# Substitutions in an antibody Fv directed at a DUF2778 protein

The target is a DUF2778 domain-containing protein from Pseudomonadota, and the sequence used may represent a single domain. The site consists of loops that mix acidic, basic and nonpolar side chains.

Target sequence: MTWVYDVKKKTFELNGKYQFSALYAGAPGYKNDPEFECVVNKGPLPRGRYRITGIPFTHHHAGKFTLRLEPYKSNNMCGRSGFLIHGDSTRHPGEASNGCIIVGPKHRKAIWESNDKEVVVI

Starting Fv: VH: QVQLVQSGAEVKKPGASVKVSCKASGYTFTRYPINWVRQAPRQGLEWMGMIFANVGLTRYAQKFKDRVTMTRDTSTSTVYMELSSLRSEDTAVYYCARGLSREIPHALAYWGQGTLVTVSS VL: DIVMTQTPLSLSVTPGQPASISCRSSESLVNDWGITGLYWYLHKPGQPPQLLIYLVSNRASGVPDRFSGSGSGTDFTLKISRVEAEDVGVYYCMQRKDDTRTFGGGTKVEIK

In silico complex, binder last:
Amino acid sequence: MTWVYDVKKKTFELNGKYQFSALYAGAPGYKNDPEFECVVNKGPLPRGRYRITGIPFTHHHAGKFTLRLEPYKSNNMCGRSGFLIHGDSTRHPGEASNGCIIVGPKHRKAIWESNDKEVVVI
Amino acid sequence: QVQLVQSGAEVKKPGASVKVSCKASGYTFTRYPINWVRQAPRQGLEWMGMIFANVGLTRYAQKFKDRVTMTRDTSTSTVYMELSSLRSEDTAVYYCARGLSREIPHALAYWGQGTLVTVSS
Amino acid sequence: DIVMTQTPLSLSVTPGQPASISCRSSESLVNDWGITGLYWYLHKPGQPPQLLIYLVSNRASGVPDRFSGSGSGTDFTLKISRVEAEDVGVYYCMQRKDDTRTFGGGTKVEIK
Repeated sequence: MTWVYDVKKKTFELNGKYQFSALYAGAPGYKNDPEFECVVNKGPLPRGRYRITGIPFTHHHAGKFTLRLEPYKSNNMCGRSGFLIHGDSTRHPGEASNGCIIVGPKHRKAIWESNDKEVVVI
Repeated sequence: QVQLVQSGAEVKKPGASVKVSCKASGYTFTRYPINWVRQAPRQGLEWMGMIFANVGLTRYAQKFKDRVTMTRDTSTSTVYMELSSLRSEDTAVYYCARGLSREIPHALAYWGQGTLVTVSS
Repeated sequence: DIVMTQTPLSLSVTPGQPASISCRSSESLVNDWGITGLYWYLHKPGQPPQLLIYLVSNRASGVPDRFSGSGSGTDFTLKISRVEAEDVGVYYCMQRKDDTRTFGGGTKVEIK
């Protein structure tokens, strides 16, 4: 099965069924608007297919239980890289994303434990 | 130079379908959505929807949602707009359009030359 | 859908005189980040539409400085300080606040 993340709606679905929502993707002024997907370090991650790779890890900026998103070669990434699913900033809530999907810890854990490693961003 | 070149004029009967093409050049096709806007005689501009060229995802205006289909072919850098169940009020010039830049994507700055579609009985 | 209402419907102007076009939206065009998604276009006879003004007041490249946009919230104005023969056509405001785009009904500008 494949996770589907809708950038505009901020929703994660499996088999067309809503599971939970992300907090946001993209920087202030650019959040959740897919027409900004090619704005480096500000727009939400580009639409396309991604795979969760490796295991959850602690990222020194993004925090605990961070998931790495590896884009498929067929994606147009607009020269952008380094996408993650990670938590919000405690110091500056709403400002943690340069394009990555910001998701609460319970829901990041649910994504990983599902064993569905495919994420389609729409 | 960004260019959008559309297919030629069409004459259709009510109930038929029309498919208009828009070939893009002068930029990375997959980085910019293509919008479709039409103008009926003595009427204003009307936004019909858009397609994201990278993944083919579409957003349609509610008025056209059940009759419009937008597709793209990345190998030819071409977008297609198909309007079905044509009525006389669908007689219009149809334009494709692209946003100004990745920083200002919402402003429609580059336009095709327009395609006249005439629906007559 | 956000409804965009333009006034006047048409305008007949002596060359060199000013013109002013009003656009009103059915709800505020200011998004959650304070950005106002209001745009102006000129549709000249025999040509595709041309972007004039983006984000209320910014002139697009190549647009003469006799064109200026202003306004806030729900009320917007396009001004032409000195109308020239090349300015003939139909002017449209457009909104893109969130997801969709809607145009005003248009204002036809003619030379007297």

All structures and binding outcomes here are computational predictions, with no experiment behind them. Binder residues carry H: or L: for the heavy or light chain, and target residues have no prefix. Numbering is sequential along each chain and follows no antibody scheme. Each trial modifies the template, meaning the best design so far, and is compared with it.

## Heavy-chain contacts around Glu37 and Cys38

In trial 1, the H:T30Y/H:N54Y variant is predicted to lose affinity. In the template, H:Thr30 hydrogen-bonds to Asn76, while H:Asn54 hydrogen-bonds to Glu37 and rests against Asn76. The variant cannot be placed reliably on the target. Bulky rings may fit poorly where these small polar side chains sit, although the two effects cannot be separated.

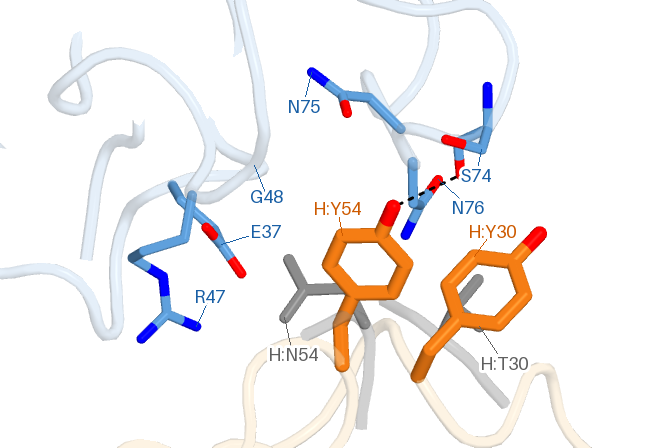
H:N54Y and H:T30Y near Glu37, Arg47 and Asn76, with old side chains in gray, new ones in orange and target residues in blue. Dashes in these pictures mark polar contacts in a single prediction; the discussion ignores those that don't recur across predictions.

Trial 2 combines H:R102K and H:P105K, which make the Fv bind worse in the prediction. In CDR-H3, H:Arg102 lies against Cys38 and hydrogen-bonds to its backbone, and H:Pro105 contacts Glu35 and Phe36. No dependable binding geometry emerges with the lysines. Lysine keeps arginine's charge but not its hydrogen-bonding geometry, and replacing proline may loosen the loop.

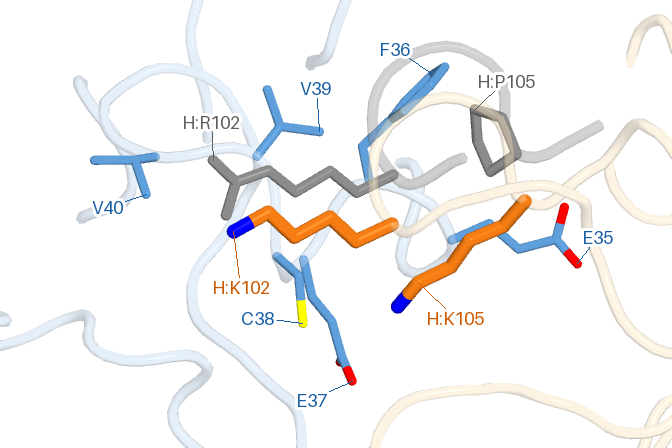
H:R102K and H:P105K beside the target segment from Glu35 to Val40.

When H:R31H and H:V55N are applied in trial 3, binding is expected to strengthen greatly. In CDR-H1, H:His31 keeps the arginine's contact with Cys78 but not with Cys38. In CDR-H2, H:Asn55 exchanges the valine's packing against Arg47 for a hydrogen bond to Glu37, whose carboxylate suits an amide donor.

Nearby, H:Asn54 gains contact with Cys38 and Cys78, and H:Arg59 forms a salt bridge with Glu35. The H:Phe52–Pro34 and H:Pro105–Glu35 contacts lapse, as does the H:His106–Asp33 hydrogen bond. The new bond to Glu37 plausibly contributes, but the credit belongs to the pair. This variant becomes the template.

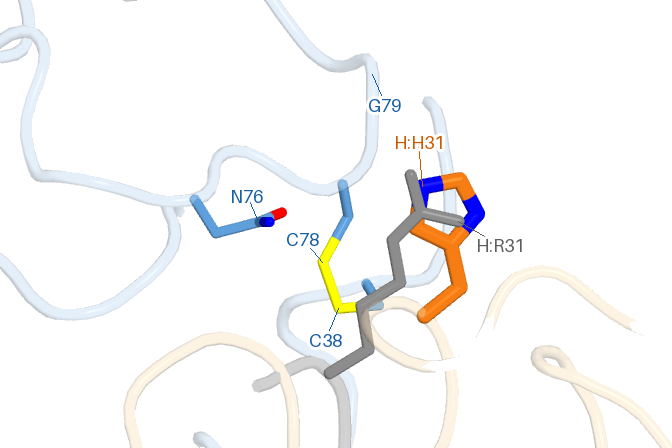
H:R31H near Cys38, Asn76 and Cys78.

In trial 4, the H:F52I variant suffers a large loss of predicted affinity. The ring of H:Phe52 in CDR-H2 lies against Glu35 and Arg47, whereas the isoleucine variant has no well-defined bound position. A shorter, branched side chain probably cannot replace the flat surface that the ring offers these long side chains.

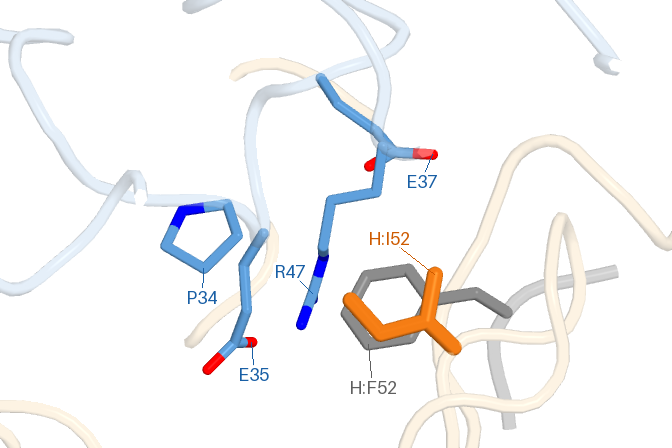
H:F52I near Pro34, Glu35, Glu37 and Arg47.

Trial 5 pairs H:F52Y with H:N55G, and the Fv is predicted to bind far worse. Tyrosine adds a hydroxyl to the ring that meets Glu35 and Arg47, and glycine removes the amide that bonds to Glu37. Either could be responsible, and the modelled complex is too uncertain to show new contacts.

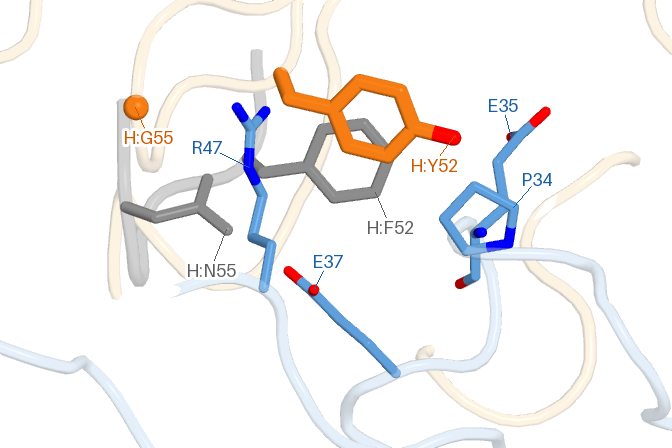
H:F52Y and H:N55G near Glu35, Glu37 and Arg47.

With H:H31N in trial 6, predicted binding remains about the same. H:His31 sits against Cys78, whereas asparagine only grazes Cys38 and Cys78. H:Pro105 regains contact with Glu35, and H:Arg102 loses a hydrogen bond to the Cys78 backbone. Close packing by the histidine therefore seems dispensable, though the template keeps it.

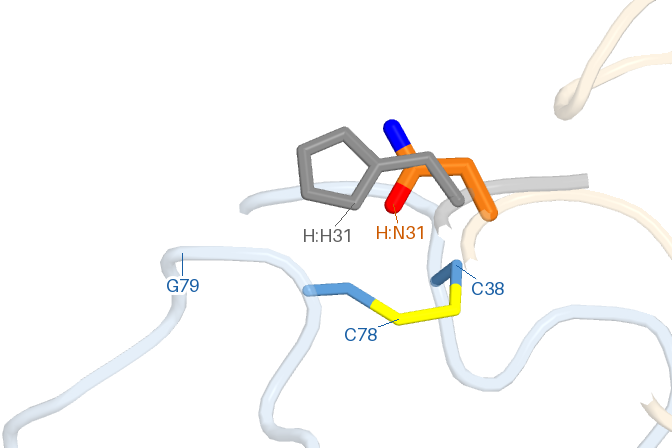
H:H31N near Cys38, Cys78 and Gly79.

## CDR-H3 and the neighboring light-chain loops

In trial 7, the H:R102P/H:E103D variant loses predicted affinity. H:Arg102 hydrogen-bonds to the backbones of Cys38 and Cys78, while proline, which has no donor, merely brushes Phe36 and Val39. H:Asp103 trades the glutamate's contact with Val39 for a hydrogen bond to Tyr30. Packing increases elsewhere, at Pro34, Glu35 and Cys38, but the H:Arg59 salt bridge is lost. Proline may constrain the loop unfavorably here, though the aspartate could also contribute.

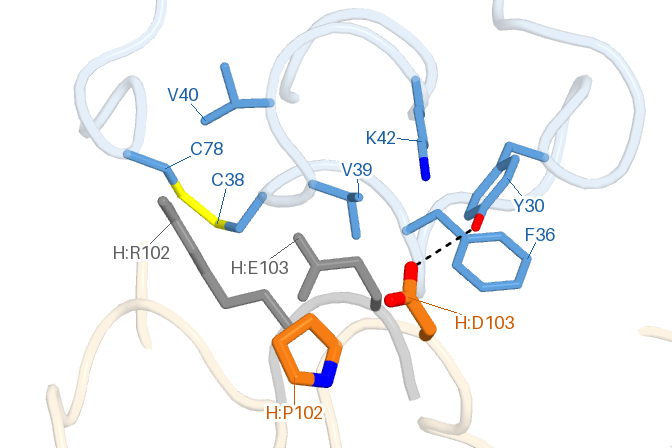
H:R102P and H:E103D near Tyr30, Phe36, Cys38, Val39 and Cys78.

Trial 8 introduces L:R96H, which makes the Fv bind far worse in the model. L:Arg96 in CDR-L3 forms salt bridges with Asp33 and Glu35, and the histidine variant yields no trustworthy complex. Histidine is shorter and mostly neutral, so it probably lacks both the reach and the charge that suit this acidic patch.

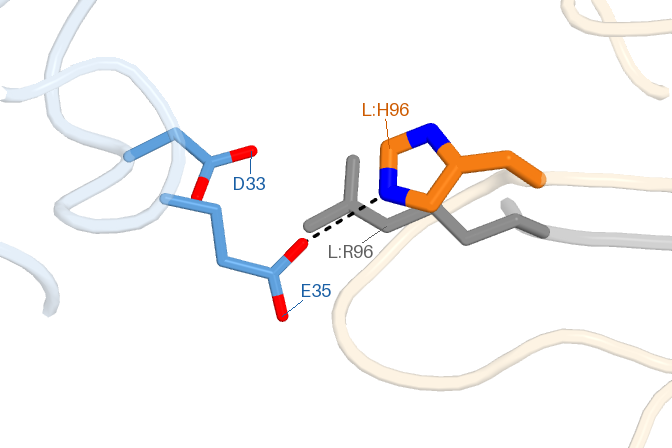
L:R96H near Asp33 and Glu35.

When L:G37S is applied in trial 9, binding is expected to persist essentially unchanged. Neither glycine nor serine at this CDR-L1 position touches the target consistently, which may explain the tolerance. A close approach between the like charges of H:Arg59 and Arg47 disappears without evident benefit, and the template retains glycine.

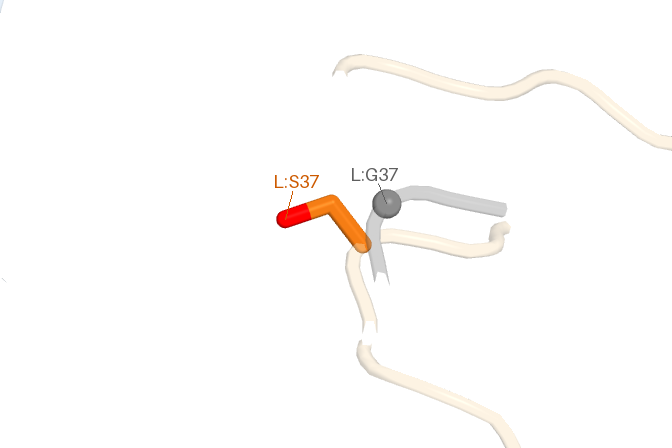
L:G37S, with no target residue close enough to be drawn.

In trial 10, the H:E103L variant roughly keeps its predicted affinity. Leucine preserves the glutamate's contact with Val39 and also reaches Tyr30. The H:Phe52–Pro34, H:Pro105–Glu35 and H:His106–Asp33 interactions return. Meanwhile, H:Arg59 disengages from Glu35 and Arg47, and H:Arg102 loses its bond to Cys78. These gains and losses may cancel, and the substitution is not carried forward.

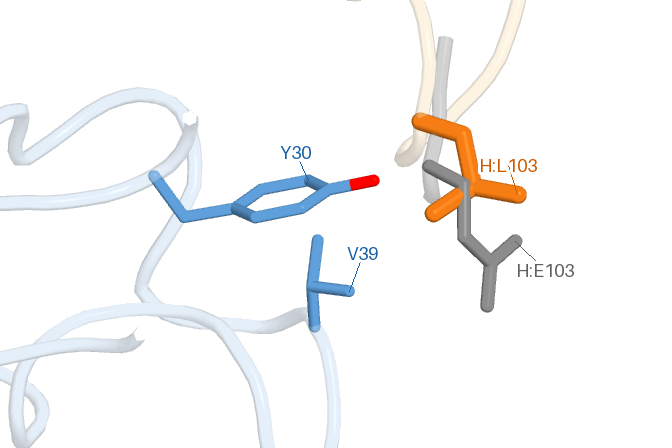
H:E103L near Tyr30 and Val39.

## The surface around Glu35 and Arg47, and its flanks

Trial 11 combines H:M50F and H:L57I in CDR-H2, and the Fv is computed to bind worse. Phenylalanine meets Glu35 as methionine does, and isoleucine meets Arg47 as leucine does. The losses lie elsewhere, in the H:Asn54–Cys38 contact, the H:Arg59–Glu35 salt bridge and the H:Arg102–Cys78 hydrogen bond. One or both of the stiffer side chains may shift their neighbors while keeping their own partners.

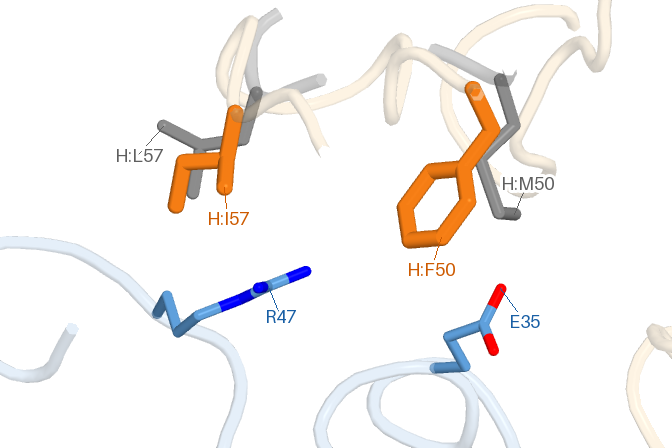
H:M50F and H:L57I near Glu35 and Arg47.

With H:N55Q and H:P105N in trial 12, binding is expected to weaken. The longer H:Gln55 gives up Glu37, instead bonding to the Arg47 backbone and touching Asn75. H:Asn105 replaces the proline's packing against Phe36 with a hydrogen bond to the Glu35 backbone. The H:Arg102–Cys78 and H:His106–Glu35 hydrogen bonds are also lost. The new polar contacts apparently do not repay those they displace.

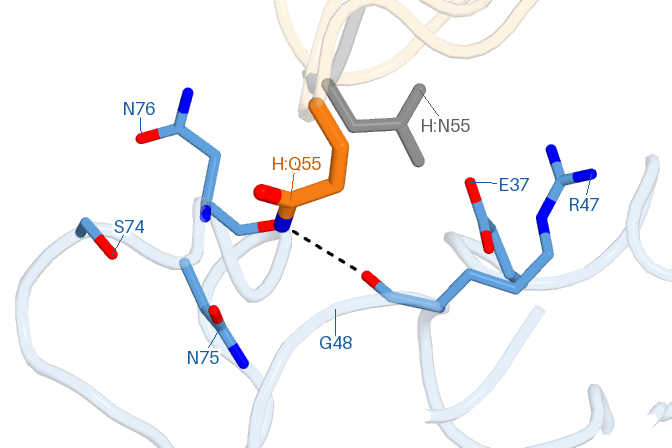
H:N55Q near Glu37, Arg47 and Asn75.

In trial 13, the H:R102L/L:D99E variant gains predicted affinity. H:Leu102 lacks the arginine's bonds to the Cys38 and Cys78 backbones and only skims Phe36, Cys38 and Val39. In CDR-L3, L:Glu99 stays against Lys8 but lacks the aspartate's salt bridge. The H:Arg59 and H:His106 polar interactions with Glu35 also go, along with H:Glu103 packing against Val39.

In return, H:His31 meets Cys38, H:Phe52 meets Pro34 and H:Pro105 meets Glu35. The same gains accompany a worse result in trial 7, so the contacts do not readily explain the improvement. Both substitutions enter the template.

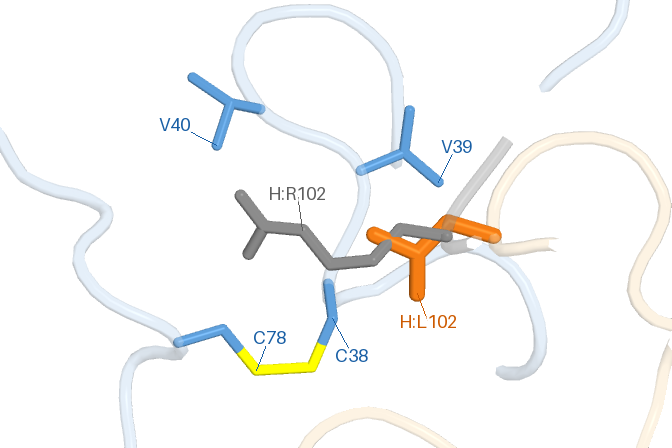
H:R102L near Cys38, Val39, Val40 and Cys78.

Trial 14 introduces H:F52H and H:E103I, which are predicted to make the Fv bind far worse. Histidine keeps the phenylalanine's contacts with Pro34, Glu35 and Arg47 and adds a hydrogen bond to Arg47. Isoleucine settles against Val39, which the glutamate now touches only lightly. These contacts do not account for the loss. Trials 4 and 10 cast more suspicion on H:F52H, although its effect is not isolated here.

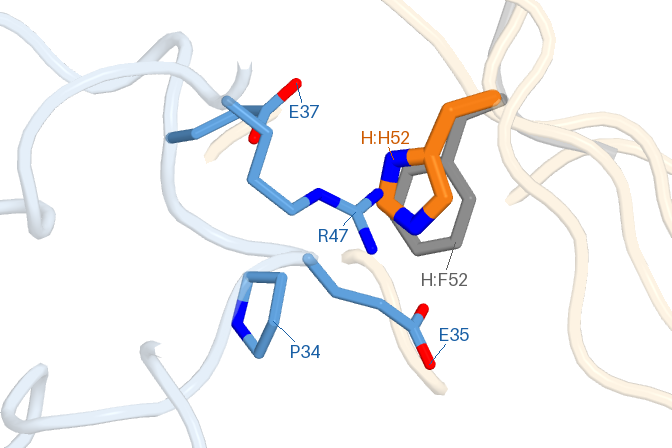
H:F52H near Pro34, Glu35, Glu37 and Arg47.

## The target loop from Gly29 to Phe36

When H:H106G and L:I35F are applied in trial 15, predicted binding weakens. H:His106 in CDR-H3 hydrogen-bonds to Asp33 and lies against Glu35 and Phe36, whereas glycine makes no lasting contact. In CDR-L1, L:Phe35 rests on Gly29, which isoleucine hardly reaches. H:Glu103 recovers its packing with Val39, but H:His31 loses Cys38 and H:Phe52 loses Pro34. Removal of the histidine side chain plausibly outweighs the added packing, though either substitution may contribute.

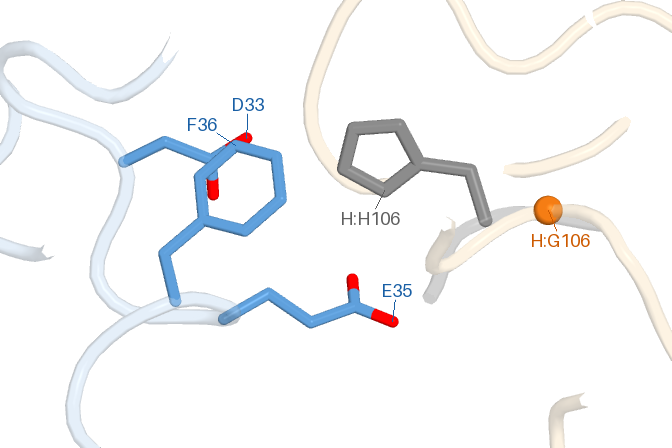
H:H106G near Asp33, Glu35 and Phe36.

In trial 16, the L:W33E variant makes a large gain in predicted affinity. In the template, L:Trp33 of CDR-L1 leans on Lys31. Glutamate keeps that contact, fits against Gly29 and hydrogen-bonds to its backbone, while L:Ile35 also closes on Gly29. A slimmer side chain that accepts hydrogen bonds seems to suit this loop better than a bulky indole. The positive charge of Lys31 may help, although no salt bridge is modelled. This variant becomes the template.

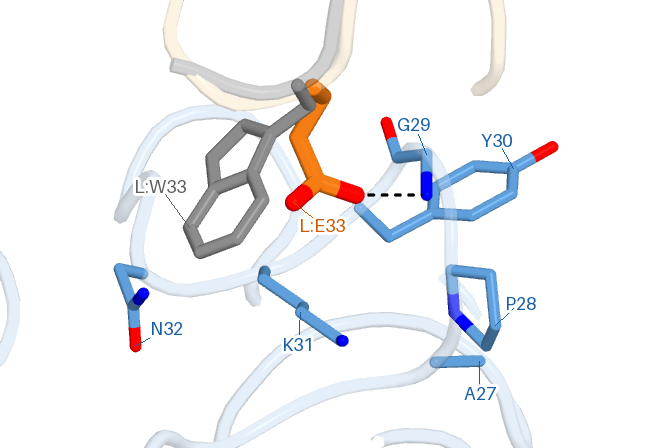
L:W33E beside the target segment from Ala27 to Asn32.

## The whole interface

The best design overall carries H:R31H, H:V55N, H:R102L, L:W33E and L:D99E. It is predicted to bind far better than the starting Fv, and its interface is modelled with confidence.

Final Fv: VH: QVQLVQSGAEVKKPGASVKVSCKASGYTFTHYPINWVRQAPRQGLEWMGMIFANNGLTRYAQKFKDRVTMTRDTSTSTVYMELSSLRSEDTAVYYCARGLSLEIPHALAYWGQGTLVTVSS VL: DIVMTQTPLSLSVTPGQPASISCRSSESLVNDEGITGLYWYLHKPGQPPQLLIYLVSNRASGVPDRFSGSGSGTDFTLKISRVEAEDVGVYYCMQRKDETRTFGGGTKVEIK

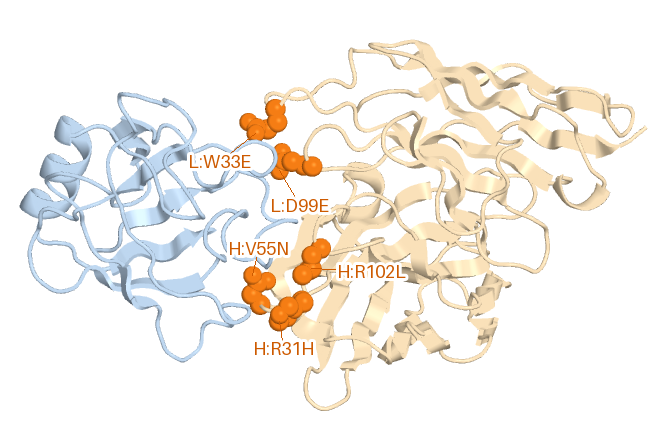
The final complex, with the target in pale blue, the binder in pale orange and side chains that differ from the start as orange spheres.

The predictions favor a binder that meets the target's acidic loop with positive charges and hydrogen-bond donors. L:Arg96 pairs with Asp33 and Glu35, L:Arg101 with Glu35 and H:His106 with Asp33, while the short amides of H:Asn54 and H:Asn55 engage Glu37. Nonpolar packing surrounds these bonds, with H:Phe52 against Pro34, Glu35 and Arg47, supported by H:Met50, H:Leu57 and H:Pro105. Near the target's lysines, the favored design uses acidic side chains: L:Glu33 at Gly29 and Lys31, and L:Asp98 and L:Glu99 at Lys8.

Single substitutions give the clearest support to H:Phe52, L:Arg96 and L:Glu33, and indicate some latitude at H:His31, H:Glu103 and L:Gly37. H:Asn55 and H:Leu102 are each favored only as part of a pair. Paired trials also caution against tyrosines in place of H:Thr30 and H:Asn54, polar replacements for H:Pro105 and removal of the H:His106 side chain. Above all, the predictions favor keeping the phenyl ring beside Arg47 and the arginine that spans Asp33 and Glu35.